Redesigning a minibinder against ScdA

The target is the iron-sulfur cluster repair protein ScdA from Staphylococcus epidermidis.

Target sequence: MITKEDIVADVVTDYPKSADIFRNAGIDFCCGGQESIASAVNHKPNIDLNSLLNKLNHIDNTEGNSTINPKFLNVESLIQYIQSAYHETLKEEFKNLTPYMTKLAKVHGPSHPYLLKLQDLYREFRDSMLDHIRKEDEEDFPKLIQYSQGQDVQNIKIILEDLINDHEDTGQLLNVMNQLTSDYQTPEEACGTWKLVYQRLQNIERQTHQHVHLENHVLFKKVS

Starting binder sequence: SPELSAEQLHDIIYPNPEWAERAQAAARQRLAAEGNDDPDDDDVSDTVWDLLEENGNGFLEAVQ

All structures and binding outcomes here are computer predictions, not measurements.

Problem: Does Glu7→Asn/His10→Tyr/Pro15→Leu in the binder's first helix improve or worsen binding?

Solution: It improves predicted binding, and this variant becomes the baseline. Asn7 hydrogen-bonds to target Lys103, where glutamate lay against Lys103 and Val107. Tyr10 keeps histidine's hydrogen bond to the target's Pro99 backbone, while position 15 still only grazes the target. Binder Asp40 gains salt bridges to target Arg123 and Arg126. No single change can take the credit.

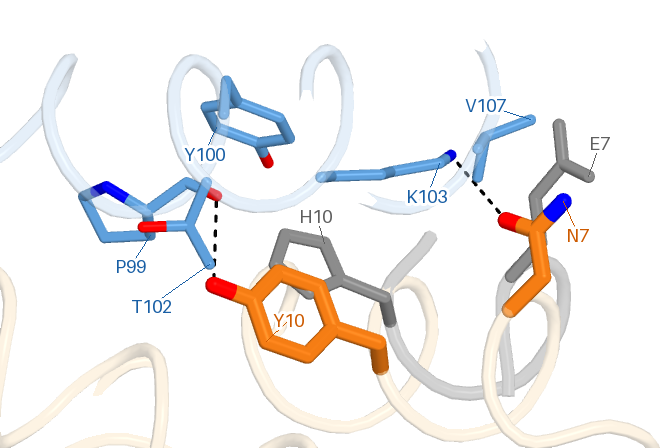
His10→Tyr/Glu7→Asn near target Pro99, Lys103 and Val107, with old side chains gray, new ones orange and target residues blue. Each close-up shows one of several predicted models, with close polar atoms joined by dashes; only those that persist from model to model count as bonds in the text.

Problem: With Asn7→Asp/Tyr14→Phe/Ser45→Glu/Trp49→Phe, would the binder hold on more firmly?

Solution: No, far less firmly in the prediction, which finds no reliable bound arrangement. In the baseline, these four positions contact target Pro99, Thr102, Lys103 and Lys106 between them. Shrinking binder Trp49 may remove packing against the lysines, but any of the changes could contribute.

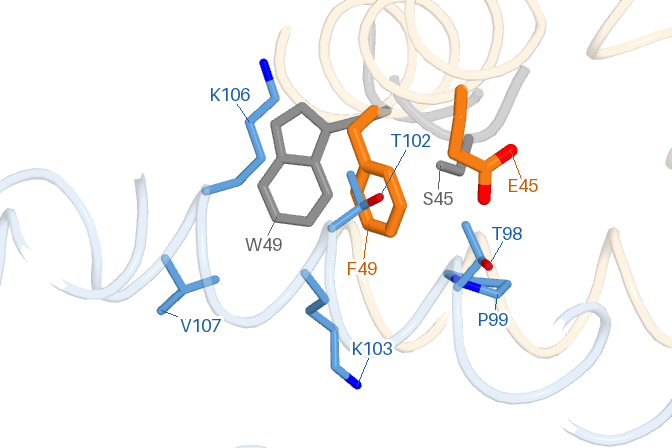
Trp49→Phe/Ser45→Glu beside target Thr102, Lys103 and Lys106.

Problem: What is the best estimate for Ile13→Phe/Asp41→Glu/Trp49→Val: stronger, weaker or preserved binding?

Solution: Much weaker, by this estimate, and the binder cannot be placed with confidence. Its Ile13 had no steady contact, Asp41 touched target Thr98, and Trp49 covered target Lys103 and Lys106. Valine is probably too short to span those lysines, though it is not tested alone.

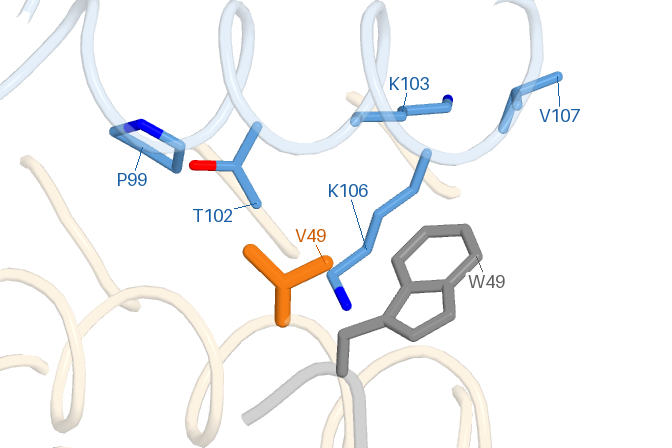
Trp49→Val beside target Lys103, Lys106 and Val107.

Problem: Suppose Asn7→Glu/Gln24→Met/Ser45→Ala/Asp46→Glu enters the binder. What happens to binding?

Solution: It is predicted to improve, and all four changes carry forward. The restored Glu7 forms a salt bridge with target Lys103 and rests against Val107. Ala45 loses serine's hydrogen bond to target Thr102 but stays in contact. Position 46 trades a salt bridge with target Lys106 for packing against Thr102, and Met24 makes no steady contact. Charge pairing at position 7 is one plausible contributor.

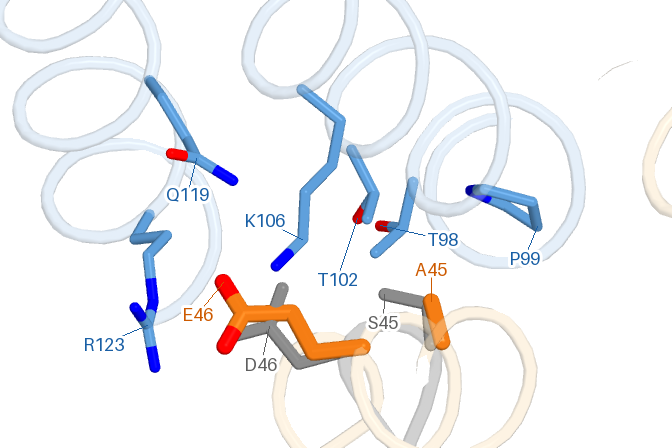
Asp46→Glu/Ser45→Ala near target Thr102, Lys106 and Arg123.

Problem: Does Tyr10→Trp/Asp11→Glu/Leu15→Ile/Trp49→Asp favour or disfavour binding?

Solution: It strongly disfavours modelled binding, leaving no convincing complex. Binder Tyr10, Asp11 and Trp49 all surrounded target Lys103. Aspartate at 49 could complement a lysine's charge, but it cannot cover the hydrocarbon stem as tryptophan does, which may explain part of the loss.

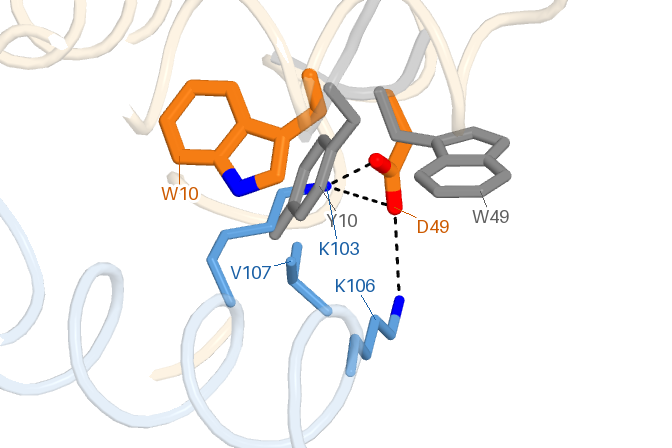
Tyr10→Trp/Trp49→Asp, with the old binder laid onto the new pose, near target Lys103, Lys106 and Val107.

Problem: Is Tyr10→His alone affinity-enhancing, affinity-reducing or neutral?

Solution: Affinity-reducing, as computed. Histidine keeps the hydrogen bond to the target's Pro99 backbone and adds contact with Tyr100, while binder Glu7 and Asp40 lose their salt bridges. A smaller, more polar ring may suit this patch less well.

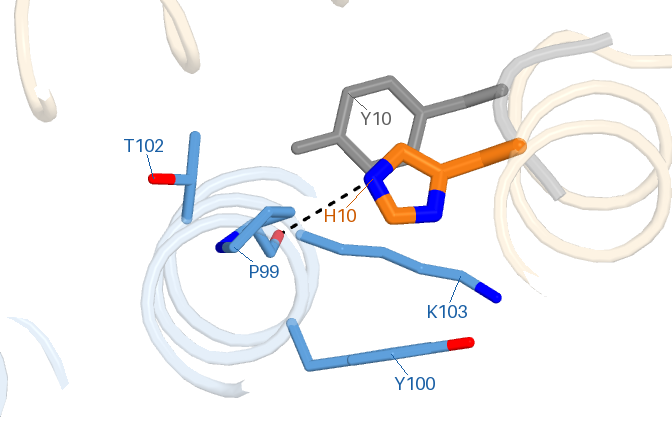
Tyr10→His beside target Pro99, Tyr100 and Lys103.

Problem: Can you tell whether Tyr10→Phe/Ala26→Leu/Ala45→Ser improves or worsens binding to the target?

Solution: Neither; the prediction looks neutral, and the baseline stays. Phe10 loses the hydrogen bond but sits against target Pro99, Tyr100 and Lys103. Ser45 regains its bond to target Thr102, and Leu26 lies outside the interface. Binder Glu7 and Asp40 again lose their salt bridges, so those losses alone seem a poor explanation for histidine's result.

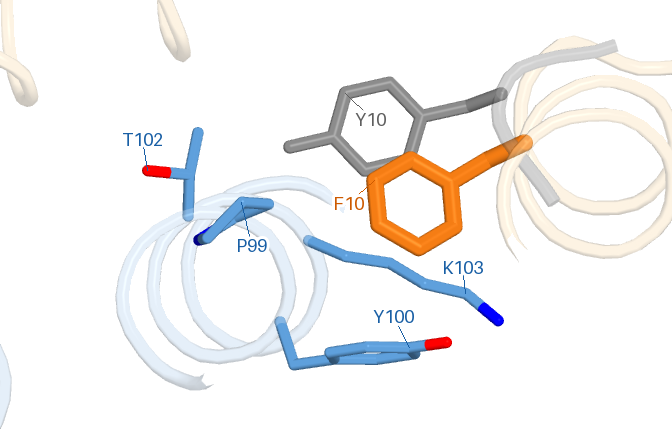
Tyr10→Phe beside target Pro99, Tyr100 and Lys103.

Problem: Would Gly58→Ser give the binder a firmer hold?

Solution: No, the predicted hold is about the same, and the change is not kept. Neither residue at this fourth-helix position makes steady contact with the target. Binder Asp40 loses its arginine salt bridges at no evident cost.

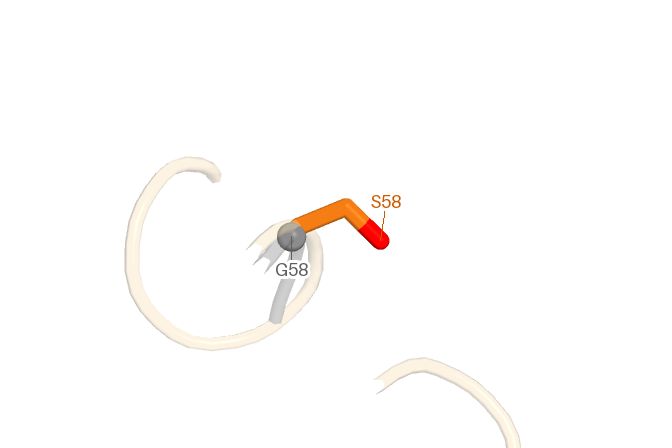
Gly58→Ser, with no target residue close enough to draw.

Problem: Is Ala45→Leu expected to strengthen, weaken or preserve binding?

Solution: It strengthens it slightly, by this estimate, giving a new baseline. From the binder's third helix, alanine reached only target Thr102, whereas leucine also reaches Thr98 and Pro99. The extra nonpolar contact may account for the gain. Binder Glu46 also picks up a salt bridge to target Arg123 as Asp40 loses its own.

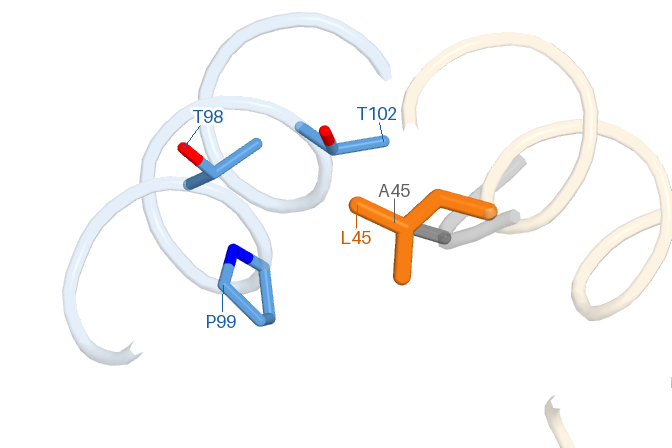
Ala45→Leu beside target Thr98, Pro99 and Thr102.

Problem: Suppose Tyr10→His is made in this new baseline. What happens?

Solution: Predicted binding weakens sharply. Histidine touches only target Lys103, losing tyrosine's packing and hydrogen bond at Pro99. Binder Tyr14 also leaves that proline and Glu7 loses its salt bridge, suggesting that position 10 helps seat the first helix.

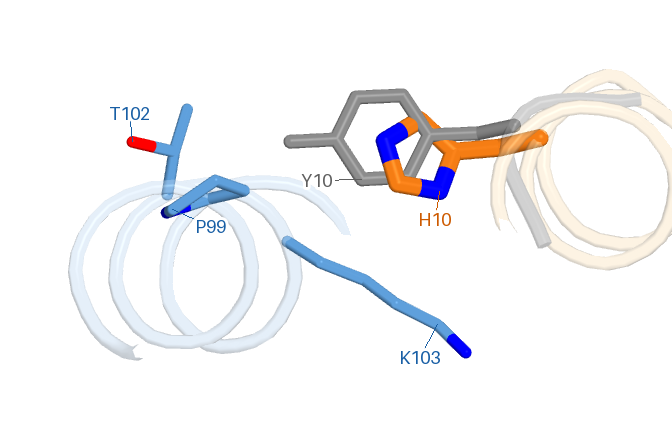
Tyr10→His near target Pro99, Thr102 and Lys103.

Problem: Is binding favoured or disfavoured by Tyr10→Phe/Gln29→Glu/Leu51→Met?

Solution: Neither, in the prediction, so the baseline stands. Binder positions 29 and 51 have no steady target contact. Phe10 keeps a ring against target Pro99 and Lys103 without the hydrogen bond, which suggests that tyrosine's ring matters more than its hydroxyl.

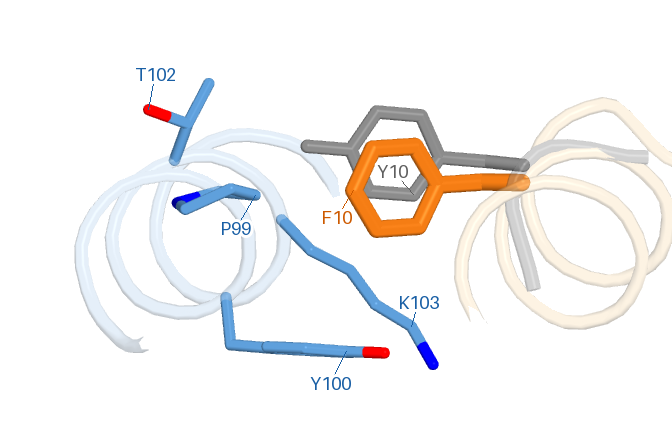
Tyr10→Phe near target Pro99, Tyr100 and Lys103.

Problem: How should Tyr10→His/Leu45→Ser/Asn55→His be classed for affinity?

Solution: As affinity-reducing, in the model. His10 keeps the bond to target Pro99, but binder Glu7 loses its salt bridge. Ser45 gives up target Thr98 and Pro99 for a hydrogen bond to Thr102, and position 55 stays off the interface. His10 is the likeliest cause, given its effect alone.

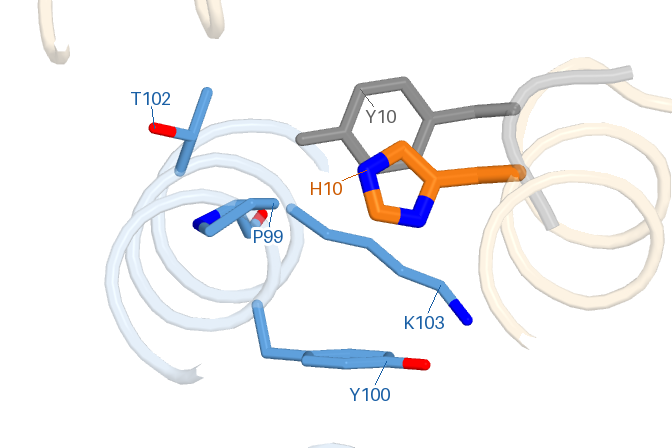
Tyr10→His with target Pro99, Tyr100 and Lys103.

Problem: Does Leu45→Ser by itself improve or worsen binding?

Solution: Neither; it is predicted to be neutral, and leucine stays. Serine's hydrogen bond to target Thr102 may offset the lost packing against Thr98 and Pro99. Binder Asp40 gains salt bridges as Glu46 loses them. This further implicates histidine in the previous variant.

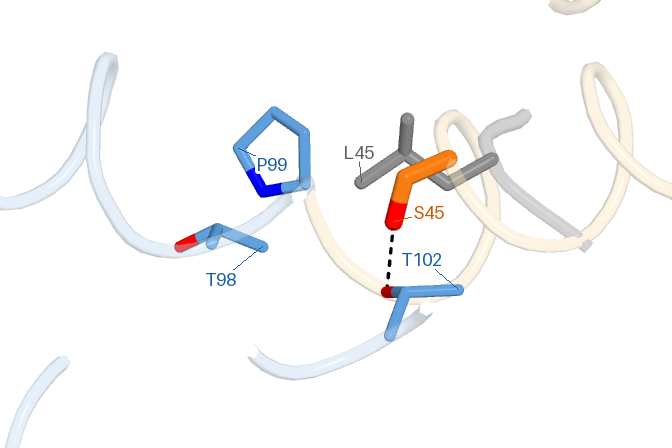
Leu45→Ser beside target Thr98, Pro99 and Thr102.

Problem: Would a binder carrying Met24→Glu/Asp37→Glu/Leu52→Met grip more firmly?

Solution: No, less firmly, as modelled. None of these positions steadily touches the target before or after. Binder Glu7 loses its salt bridge to target Lys103, but that also happens in a neutral variant, so the contacts do not explain this result.

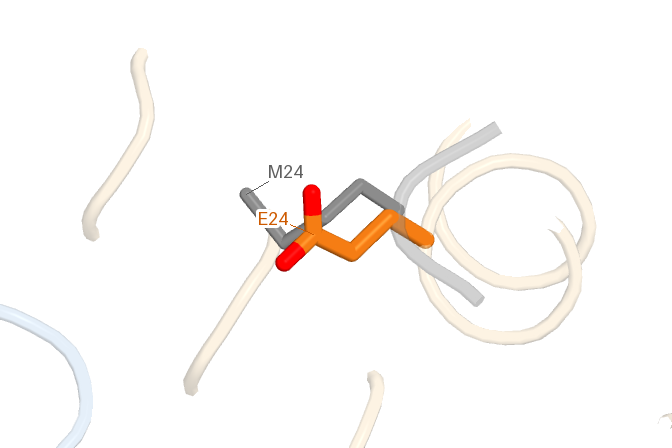
Met24→Glu, with no target residue near enough to show.

Problem: What is the estimate for Leu45→Tyr: stronger, weaker or unchanged binding?

Solution: Far weaker, by this estimate. Tyrosine meets the same target residues as leucine, Thr98, Pro99 and Thr102, so the contacts offer no clear cause. Since alanine, serine and leucine are all tolerated, the rigid ring may be too bulky here.

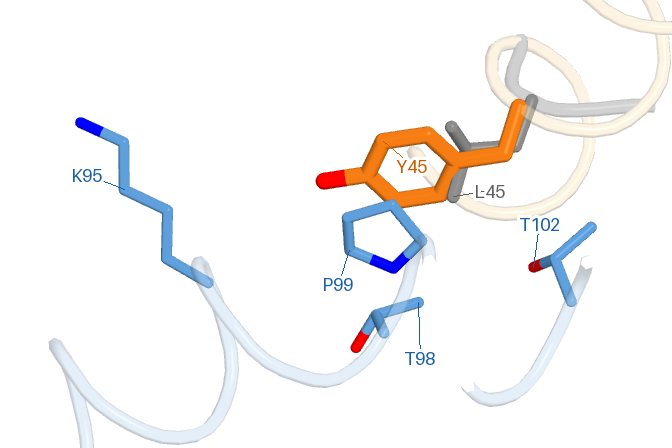
Leu45→Tyr near target Lys95, Thr98, Pro99 and Thr102.

Problem: Suppose the binder takes on Tyr10→His/Leu15→Gly/Trp19→Tyr/Gln29→Glu. How does binding respond?

Solution: It is expected to fall steeply, and no dependable bound structure emerges. Of these binder residues, only Tyr10 had steady contacts, with target Pro99 and Lys103. Histidine alone is already costly, and flexible glycine or the loss of tryptophan might also unsettle the fold.

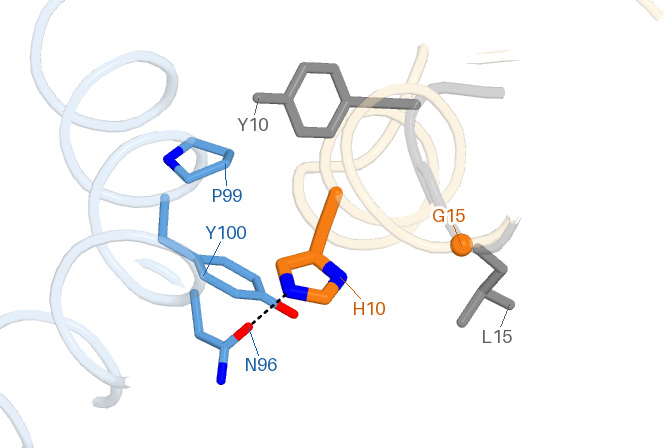
Tyr10→His/Leu15→Gly, with the old binder laid onto the new pose, near target Asn96, Pro99 and Tyr100.

Problem: Does Glu21→Tyr work for or against binding?

Solution: Slightly against it, in the prediction. Glu21, in the binder's second helix, just brushes target Lys95, while tyrosine makes no lasting contact. A weak attraction between opposite charges may be lost.

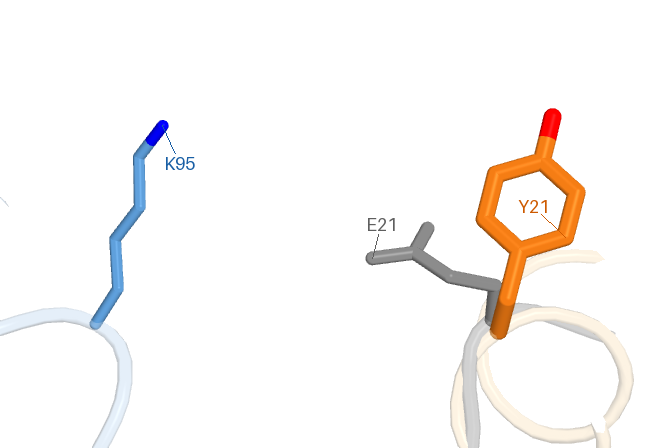
Glu21→Tyr near target Lys95.

Problem: Is Pro17→Glu/Leu45→Ser/Leu51→Gln affinity-enhancing, affinity-reducing or neutral?

Solution: Neutral, as computed, and it is not carried forward. Ser45 loses target Thr98 but still touches Pro99 and hydrogen-bonds to Thr102. Binder positions 17 and 51 remain outside the interface. New salt bridges from binder Glu21 and Asp40 may balance those lost by Glu46.

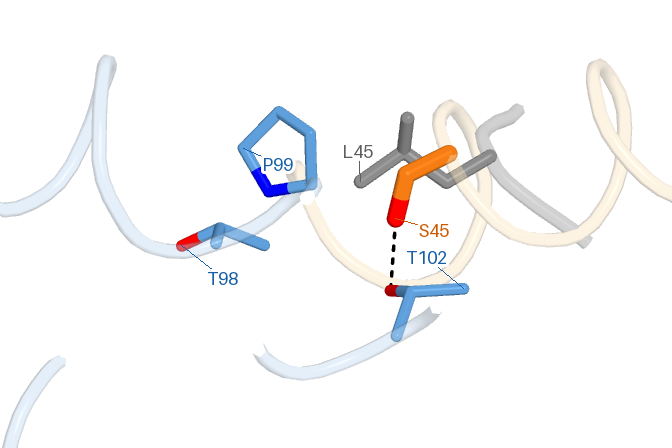
Leu45→Ser near target Thr98, Pro99 and Thr102.

Problem: Does Tyr10→Phe/Asp43→Glu/Thr47→Ala/Ala62→Leu improve or worsen binding?

Solution: Neither; predicted binding is about level, and the baseline holds. Phe10 again drops the hydrogen bond while resting against target Pro99, Tyr100 and Lys103. The other three positions make no steady target contact in either form.

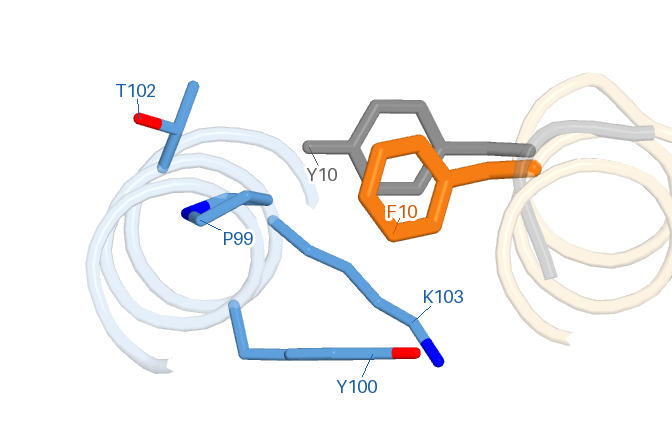
Tyr10→Phe with target Pro99, Tyr100 and Lys103.

The best design overall is the baseline set by Ala45→Leu, which differs from the start by His10→Tyr/Pro15→Leu/Gln24→Met/Ser45→Leu/Asp46→Glu. It is predicted to bind far better than the starting binder, with moderate confidence in the modelled interface.

Final binder sequence: SPELSAEQLYDIIYLNPEWAERAMAAARQRLAAEGNDDPDDDDVLETVWDLLEENGNGFLEAVQ

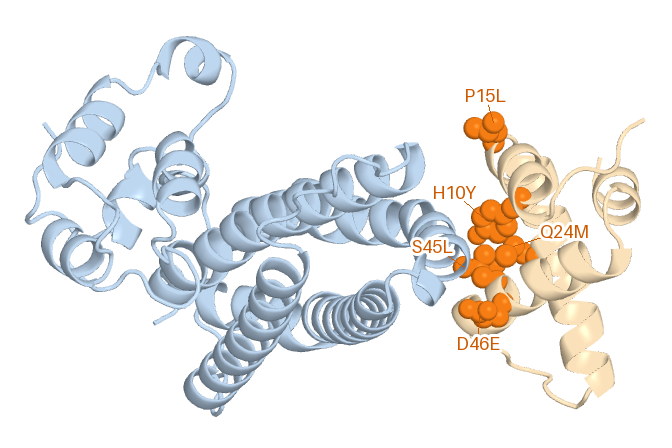
The final complex, with the target pale blue, the binder pale orange and side chains that differ from the start as orange spheres.

Against this target, the predictions favour aromatic packing flanked by acidic side chains. In the binder's first helix, position 10 does best with tyrosine or phenylalanine against target Pro99 and Lys103. Binder Tyr14 also covers that proline, while Glu7 and Asp11 pair with the lysine.

In the third helix, the predictions favour keeping Trp49 across target Lys103 and Lys106. Binder position 45 suits leucine against target Thr98, Pro99 and Thr102, with a hydrogen-bonding serine about as good. Binder Asp42 pairs with target Arg123 and Arg126, and binder Glu46 with target Lys106 and Arg123, although the Glu46 bridges appear replaceable.

The clearest things to avoid are histidine at binder position 10 and tyrosine at 45, each of which lowers predicted binding on its own. Replacing Trp49 also looks risky: every variant that does so fares far worse, though always alongside other changes.